# Tuning a nanobody against delta-endotoxin CytB

A protein surface that mixes acidic, basic and hydrophobic side chains poses an awkward problem. A binder must cover the greasy parts without burying an unpaired charge or bringing like charges together. The site here, on the fungal delta-endotoxin CytB, is such a surface: strands and loops where aspartates and lysines lie close to tyrosines and isoleucines.

Target sequence: MANQKSTKFDNFSKLPSGLVHTSLEVTKYAGDYLKLEKDKSWYDWKSFKQSLDQYKGDDLTFDKYKEVTIDQHERTVQIMVDQIVKYLVDVLSIALGAAEIKALTATIQATFTTLKEKSSHGWLNFNKSSNGTNSSWEYRIQFAFPNPDIPDYFYALITTIKLEADITDESEWWGLVASSSKNFSAEIKAMELIVKEGFKDPNRK

Starting nanobody: QVQLVESGGALVQPGGSLRLSCAASGFTDRIVAMRWYRQAPGKEREWVAGMLLVVGRISYEDSVKGRFTISRDDARNTVYLQMNSLKPEDTAVYYCNVKSRPNYWGQGTQVTVSS

Co-folded model of the target and the binder:
Amino acid sequence: MANQKSTKFDNFSKLPSGLVHTSLEVTKYAGDYLKLEKDKSWYDWKSFKQSLDQYKGDDLTFDKYKEVTIDQHERTVQIMVDQIVKYLVDVLSIALGAAEIKALTATIQATFTTLKEKSSHGWLNFNKSSNGTNSSWEYRIQFAFPNPDIPDYFYALITTIKLEADITDESEWWGLVASSSKNFSAEIKAMELIVKEGFKDPNRK
Amino acid sequence: QVQLVESGGALVQPGGSLRLSCAASGFTDRIVAMRWYRQAPGKEREWVAGMLLVVGRISYEDSVKGRFTISRDDARNTVYLQMNSLKPEDTAVYYCNVKSRPNYWGQGTQVTVSS
């Protein structure tokens, strides 16, 4: 039985040129499950999982969908970022080097401080709690990681993160720094896909 | 013709062990994953363990990690699920799934854990 091999990455978003088109097909496929209505939007994880289960090609596969809620009482942005990163690394089937972890950490930290502009490839949604004491950002992001030992494949991490805090004013989110302390909650839903070069979005003809 | 033949399901006491097997034959397309699912009465089928052959990864659902072991006979395209420290919550029909073109499912084997 083959053992999982350790790999190195220059950064987590950089793919060999031969895989870039295929990664865009994965982004389009995952994007079909974002539901946008005038008064609300959400990511339809149930339908996405069903479509993956029914996909007949051998150029995309997966093991499991994972979800967790991470709650922190009076803890810093930095602590929350570190916990989110640890969880996402645990979802992946490959070992990330220090440079990849640093880049992933920087990306996750940016979601606390520059939310409106950092989800360049995904959905971003702001909500206030019904009692007005909390607010949250929910967003979808995708990470892609090559494996140089198996060069016609890559790993896609599809995730949604709902980040909530005891913040009532949207602009206060933009003033957060690593040492800022709040009652943070992160609801993370994630799936690793193993994708072969040539995969095409099954929802496009 | 593609065939998946599951075996090994039985009635066993809590704390006991079973070994399930799934013999796969007749595949002409690449096999990319071999998996076990289970379905308890009145519930949806859930993934239990999987083997991603391309990348050599083995994964387990959290509630079975440390108790179940998936393995493969390289020569025969047979996948096994060794189930130790069985609990009543493990009672289900267990299904073999082989990911190729398309996905193939076995007919299932019943595991019952009861005193």

All structures are computed, and each swap's effect is inferred from those predictions, not measured. Residues are numbered sequentially along each chain, not by an antibody scheme. Each variant is compared with the parent, the best design so far.

At the start, the binder's CDR2 lies against target D63, Y153, Y155 and I194, while its CDR3 follows the target from D53 to D58.

## 1. R57V and R101S

Binder R57, in CDR2, forms salt bridges with target D63 and E192, rests on S93 and sits near the like charge of K64. Binder R101, in CDR3, lies against target D58. Predicted affinity following R57V and R101S turns out lower.

The variant has no reliable placement, so its contacts cannot be read. Two positive charges disappear together, and neither swap can be blamed alone.

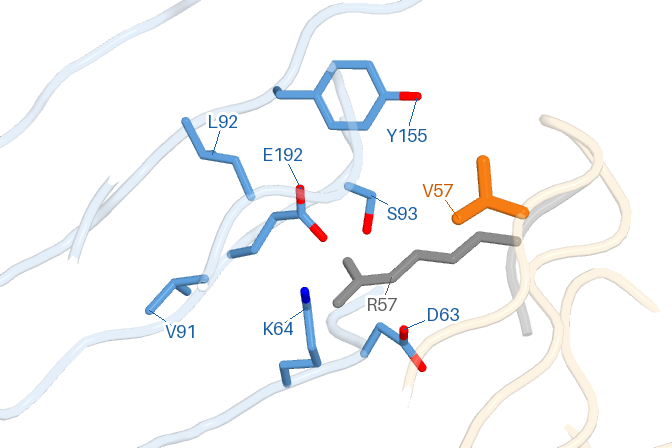
R57V near target D63, S93 and E192, with the old side chain gray, the new one orange and target residues blue. Throughout, dashed lines are the polar contacts of just the one model drawn; the text goes by what most predictions agree on, which may be fewer bonds.

## 2. G56Q and S100D

Binder G56, in CDR2, has no lasting target contact, and S100, in CDR3, only grazes target K56, G57 and D58. With G56Q and S100D in place, modelled affinity worsens.

The complex is too uncertain to interpret. The loop may need glycine's flexibility, or the new aspartate may repel target D58.

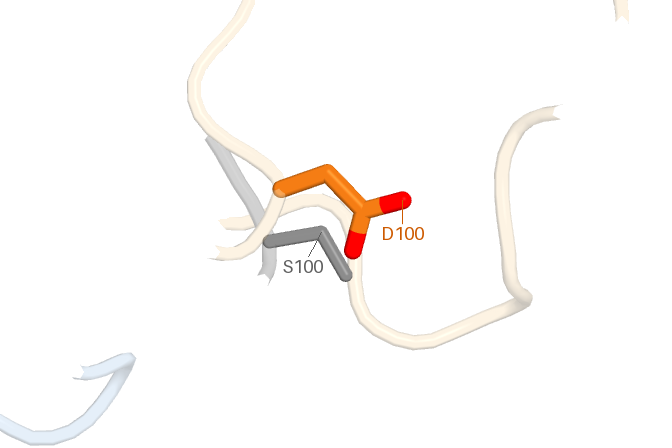
S100D, with no target residue close enough to be drawn.

## 3. G50R and V55L

In the binder's CDR2, G50 makes no steady contact, while V55 leans on target Y155. The G50R and V55L variant is predicted to underperform the parent.

No dependable binding geometry emerges. Leucine is a modest enlargement, whereas arginine needs far more room than glycine, so crowding is one possible cause.

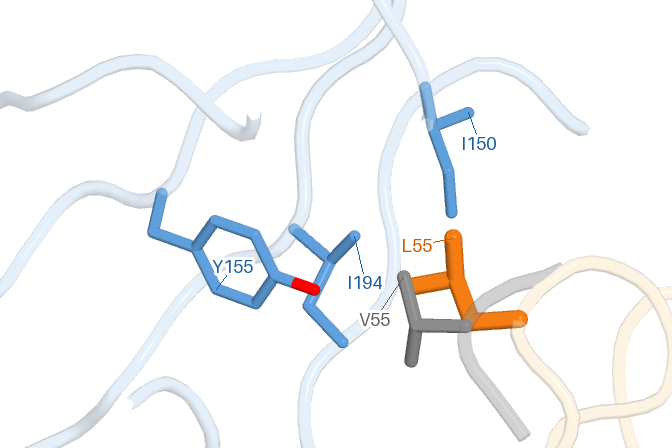
V55L beside target I150, Y155 and I194.

## 4. L52R and G56L

Binder L52 nestles against target D63 and I194, while G56 has no regular partner. When L52R and G56L enter the parent, predicted binding declines.

The model cannot place this variant with confidence. Arginine could in principle pair with D63, but it also brings charge beside hydrophobic I194, and the loop again loses its glycine.

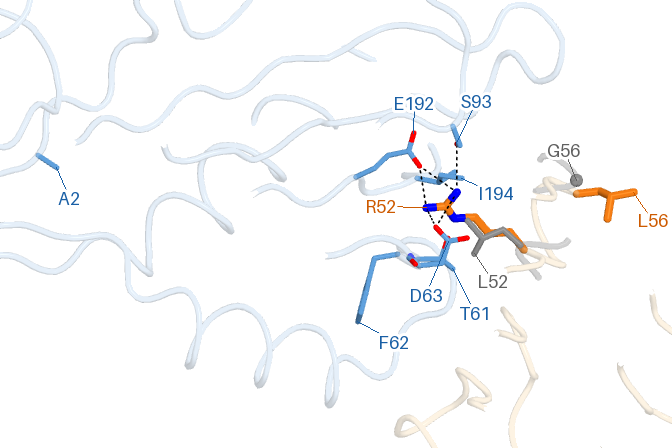
L52R and G56L with target T61, D63, E192 and I194.

## 5. R57S and S100W

Binder R57 pairs with target D63 and E192, and S100 brushes the target's K56 to D58 loop. Here is what R57S and S100W do: they lower the computed affinity.

The new contacts are unresolved. Serine offers little surface for packing at 57, and tryptophan may be too large at 100, but the two effects cannot be separated.

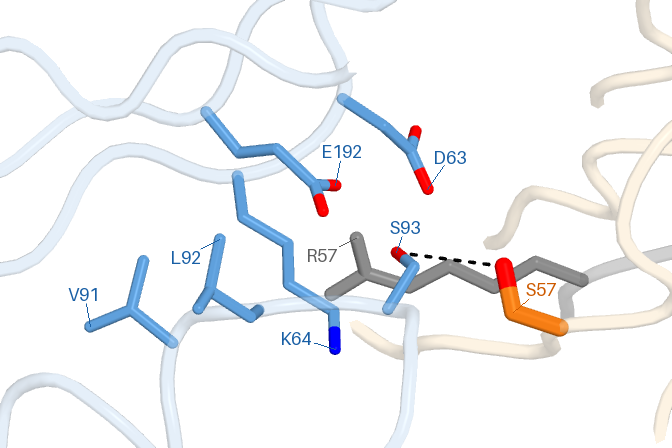
R57S near target D63, K64, S93 and E192.

## 6. G50R and M51Y

Neither G50 nor M51, at the start of the binder's CDR2, touches the target consistently. If G50R and M51Y are applied, binding is expected to go down.

No trustworthy arrangement results, and lost side-chain contacts cannot explain it. Both variants carrying G50R fare worse, which hints that added bulk here disturbs the loop's base.

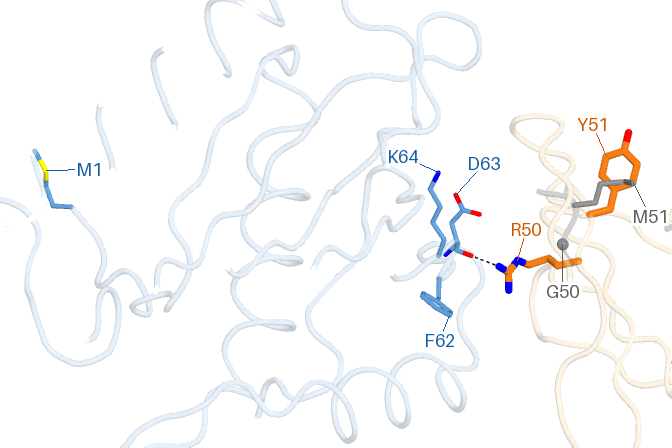
G50R and M51Y near target F62, D63 and K64.

## 7. K99N and N103D

In the binder's CDR3, K99 hydrogen-bonds to the backbone of target Y55 and G57, and N103 to that of D53. Modelled affinity following K99N and N103D comes out lower.

The docking is uncertain. Asparagine probably lacks lysine's reach, while aspartate cannot donate a hydrogen bond as asparagine does and adds negative charge near D53.

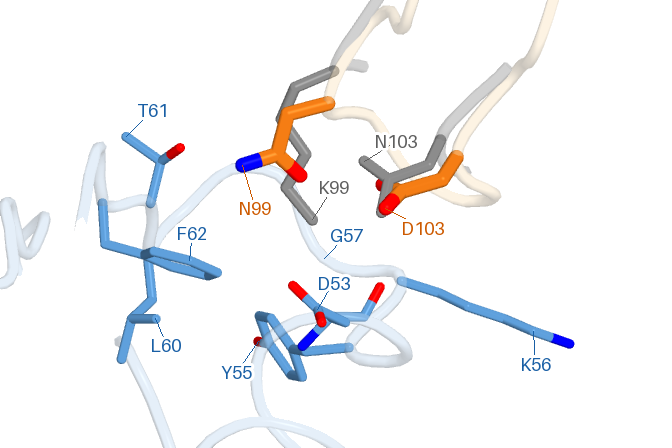
K99N and N103D, laid onto the parent's pose, with target D53, Y55 and G57.

## 8. D29H

Binder D29, in CDR1, has no persistent target contact. With D29H in place, predicted affinity worsens.

This variant also lacks a well-defined position on the target. The swap is solely responsible, yet the contacts do not explain why. An effect on CDR1's shape is possible.

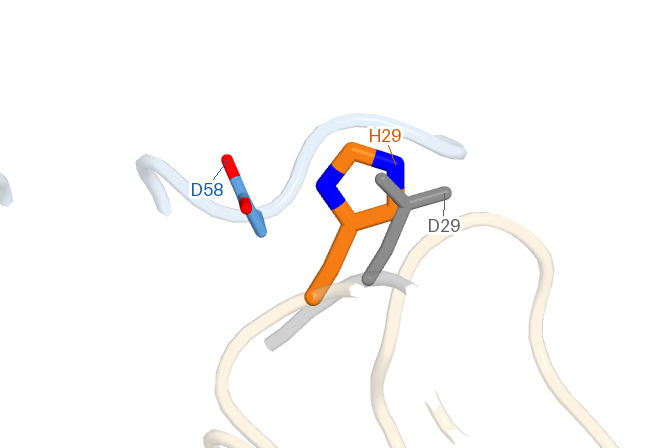
D29H with target D58.

## 9. V54W and R57V

Binder V54 rests on target Y153, and R57 bridges to D63 and E192. In the computation, the V54W and R57V variant binds less well than the parent.

Its orientation is unreliable. Tryptophan might stack on a tyrosine, but it may not fit a space that suits valine. The contribution of R57V remains unknown.

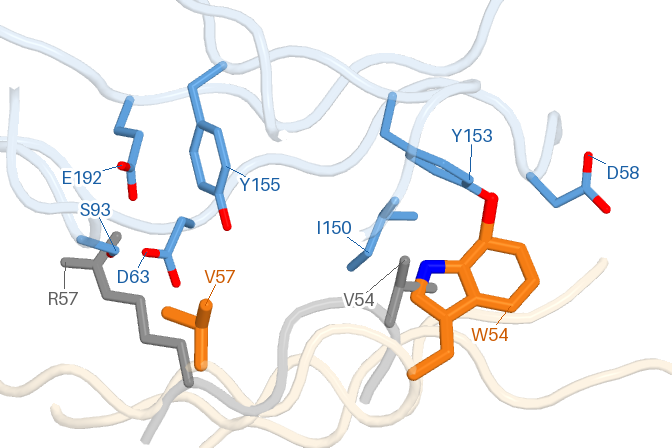
V54W and R57V among target D63, S93, Y153, Y155 and E192.

## 10. L52I and R101S

Binder L52 contacts target D63 and I194, and R101 lies against D58. When L52I and R101S are introduced, predicted binding improves, and this variant becomes the parent.

I52 keeps both contacts and adds target T61. S101 hydrogen-bonds to the backbone of target K56, and binder V55 now reaches I194. Branching closer to the backbone may suit position 52, and serine may let CDR3 approach more closely. Neither swap is isolated, and R101S also appeared in variant 1, so its company seems to matter.

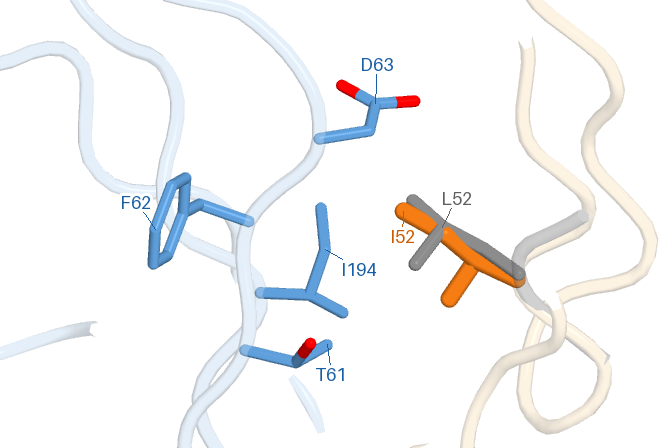
L52I against target T61, F62, D63 and I194.

## 11. S59F

Binder S59, in CDR2, hydrogen-bonds to target D63. Here is the effect of S59F: it sharply lowers predicted affinity.

The model no longer finds a convincing complex. Phenylalanine removes the hydroxyl and sets a large nonpolar ring beside a carboxylate, so this position probably needs something small and polar.

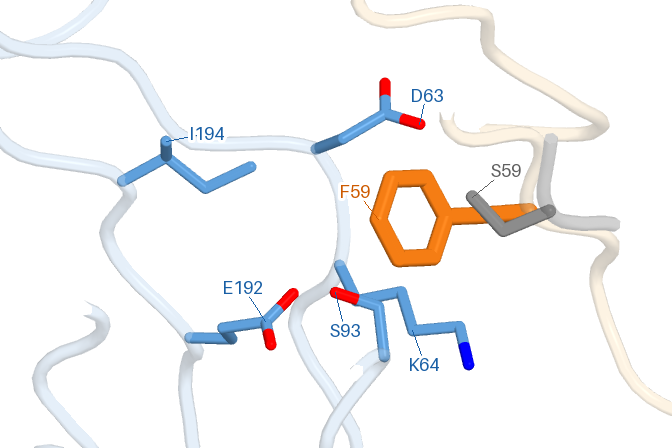
S59F beside target D63 and K64.

## 12. K99P and S100T

Binder K99 bonds to the backbone of target Y55 and G57 and, in this parent, also touches T61. S100 only skims the K56 to D58 loop. If K99P and S100T are applied, binding is expected to fall steeply.

The placement becomes doubtful. Proline cannot donate hydrogen bonds and constrains the backbone. Both variants lacking K99 lose ground, which suggests an anchoring role, though each carries a second swap.

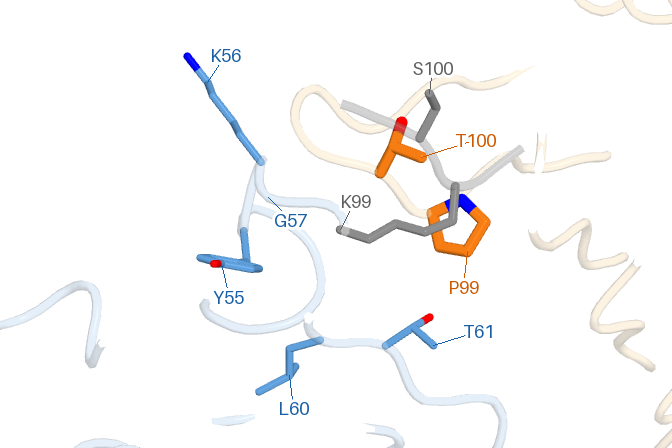
K99P and S100T, laid onto the parent's pose, with target Y55, G57 and T61.

## 13. V32I and I52F

Binder V32, in CDR1, sits against target D58 and T61, while I52 contacts T61, D63 and I194. Computed affinity following V32I and I52F turns out much lower.

I32 hardly reaches D58, and F52 keeps only I194, so both lose T61. Binder S101 also loses its bond to target K56. The larger side chains may hold the surfaces apart.

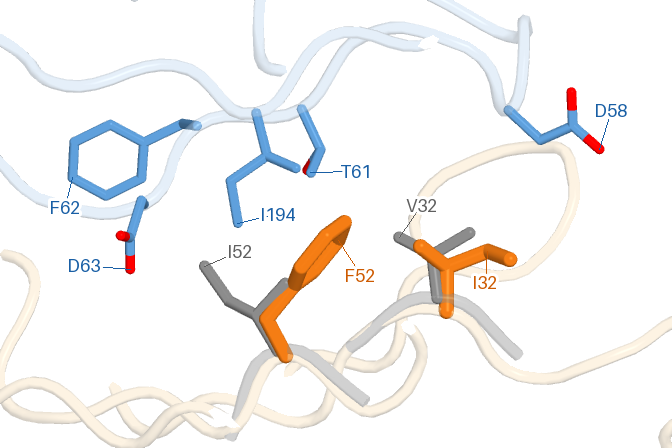
V32I and I52F with target D58, T61, D63 and I194.

## 14. R57V

In this parent, binder R57 rests on target S93 and forms a salt bridge with E192. With R57V alone, predicted affinity improves greatly, giving a new parent.

V57 keeps the S93 contact, and the interface shifts around it. Binder R35 and W47 now lie against target F62, and framework E44 forms a salt bridge with target K46. In exchange, R35 loses its hydrogen bond to T61, W47 leaves D63, and S101 loses its bond to K56.

The shorter side chain may let the nanobody settle more favorably, outweighing the lost salt bridge. The same swap appeared in variants 1 and 9, both without I52, so its benefit probably depends on the surrounding sequence.

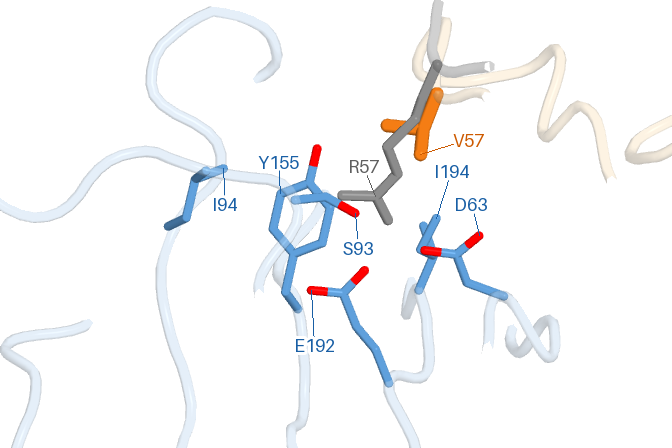
R57V near target D63, S93, E192 and I194.

## 15. I52V and P102E

Binder I52 contacts target T61, D63 and I194, and P102, in CDR3, leans on target K56. The I52V and P102E variant is predicted to outperform the parent, and both swaps are kept.

V52 preserves those contacts with a smaller side chain. E102 still lies against K56 and adds a salt bridge to it. That charge pair is a plausible source of the gain, although the swaps are not tested separately.

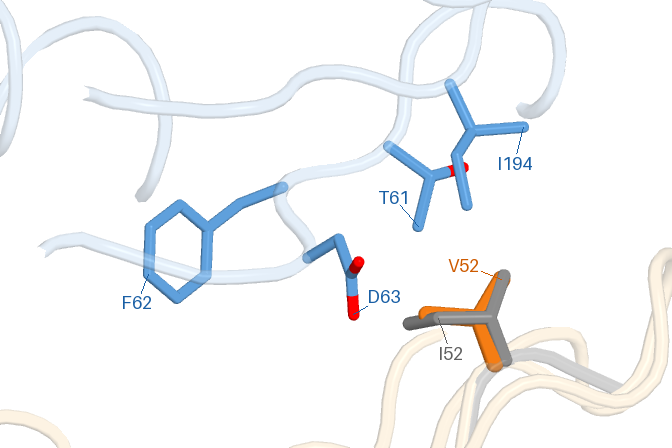
I52V against target T61, D63 and I194.

## What this target wants

Variant 15 is the best design, with a confidently modelled interface and far better predicted binding than the start. It carries L52V, R57V, R101S and P102E.

Final nanobody: QVQLVESGGALVQPGGSLRLSCAASGFTDRIVAMRWYRQAPGKEREWVAGMVLVVGVISYEDSVKGRFTISRDDARNTVYLQMNSLKPEDTAVYYCNVKSSENYWGQGTQVTVSS

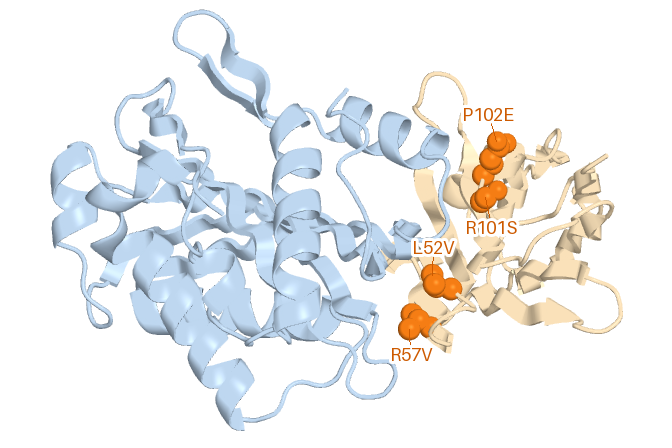
The final complex, with the target pale blue, the binder pale orange and side chains that differ from the start as orange spheres.

The predictions favor compact hydrophobic side chains in CDR2. Binder V52 covers target T61, D63 and I194, V54 meets Y153, V55 touches I150, Y153 and I194, and V57 rests on S93. Beside them, the small hydroxyl side chain of S59 bonds to target D63.

In CDR3, they favor hydrogen bonds to the target's backbone: binder K99 and S101 to G57, and N103 to D53. Acidic binder residues meet the target's lysines, with E102 pairing with K56, E44 with K46 and D62 with K66. Binder R35 and W47 lie against target F62, though neither position was varied.

The clearest things to avoid are a bulky ring at binder position 59, histidine at 29 and, in the improved background, arginine at 57. Paired swaps also argue, less firmly, against enlarging 32, 50, 52 or 54 and against replacing G56, K99 or S100.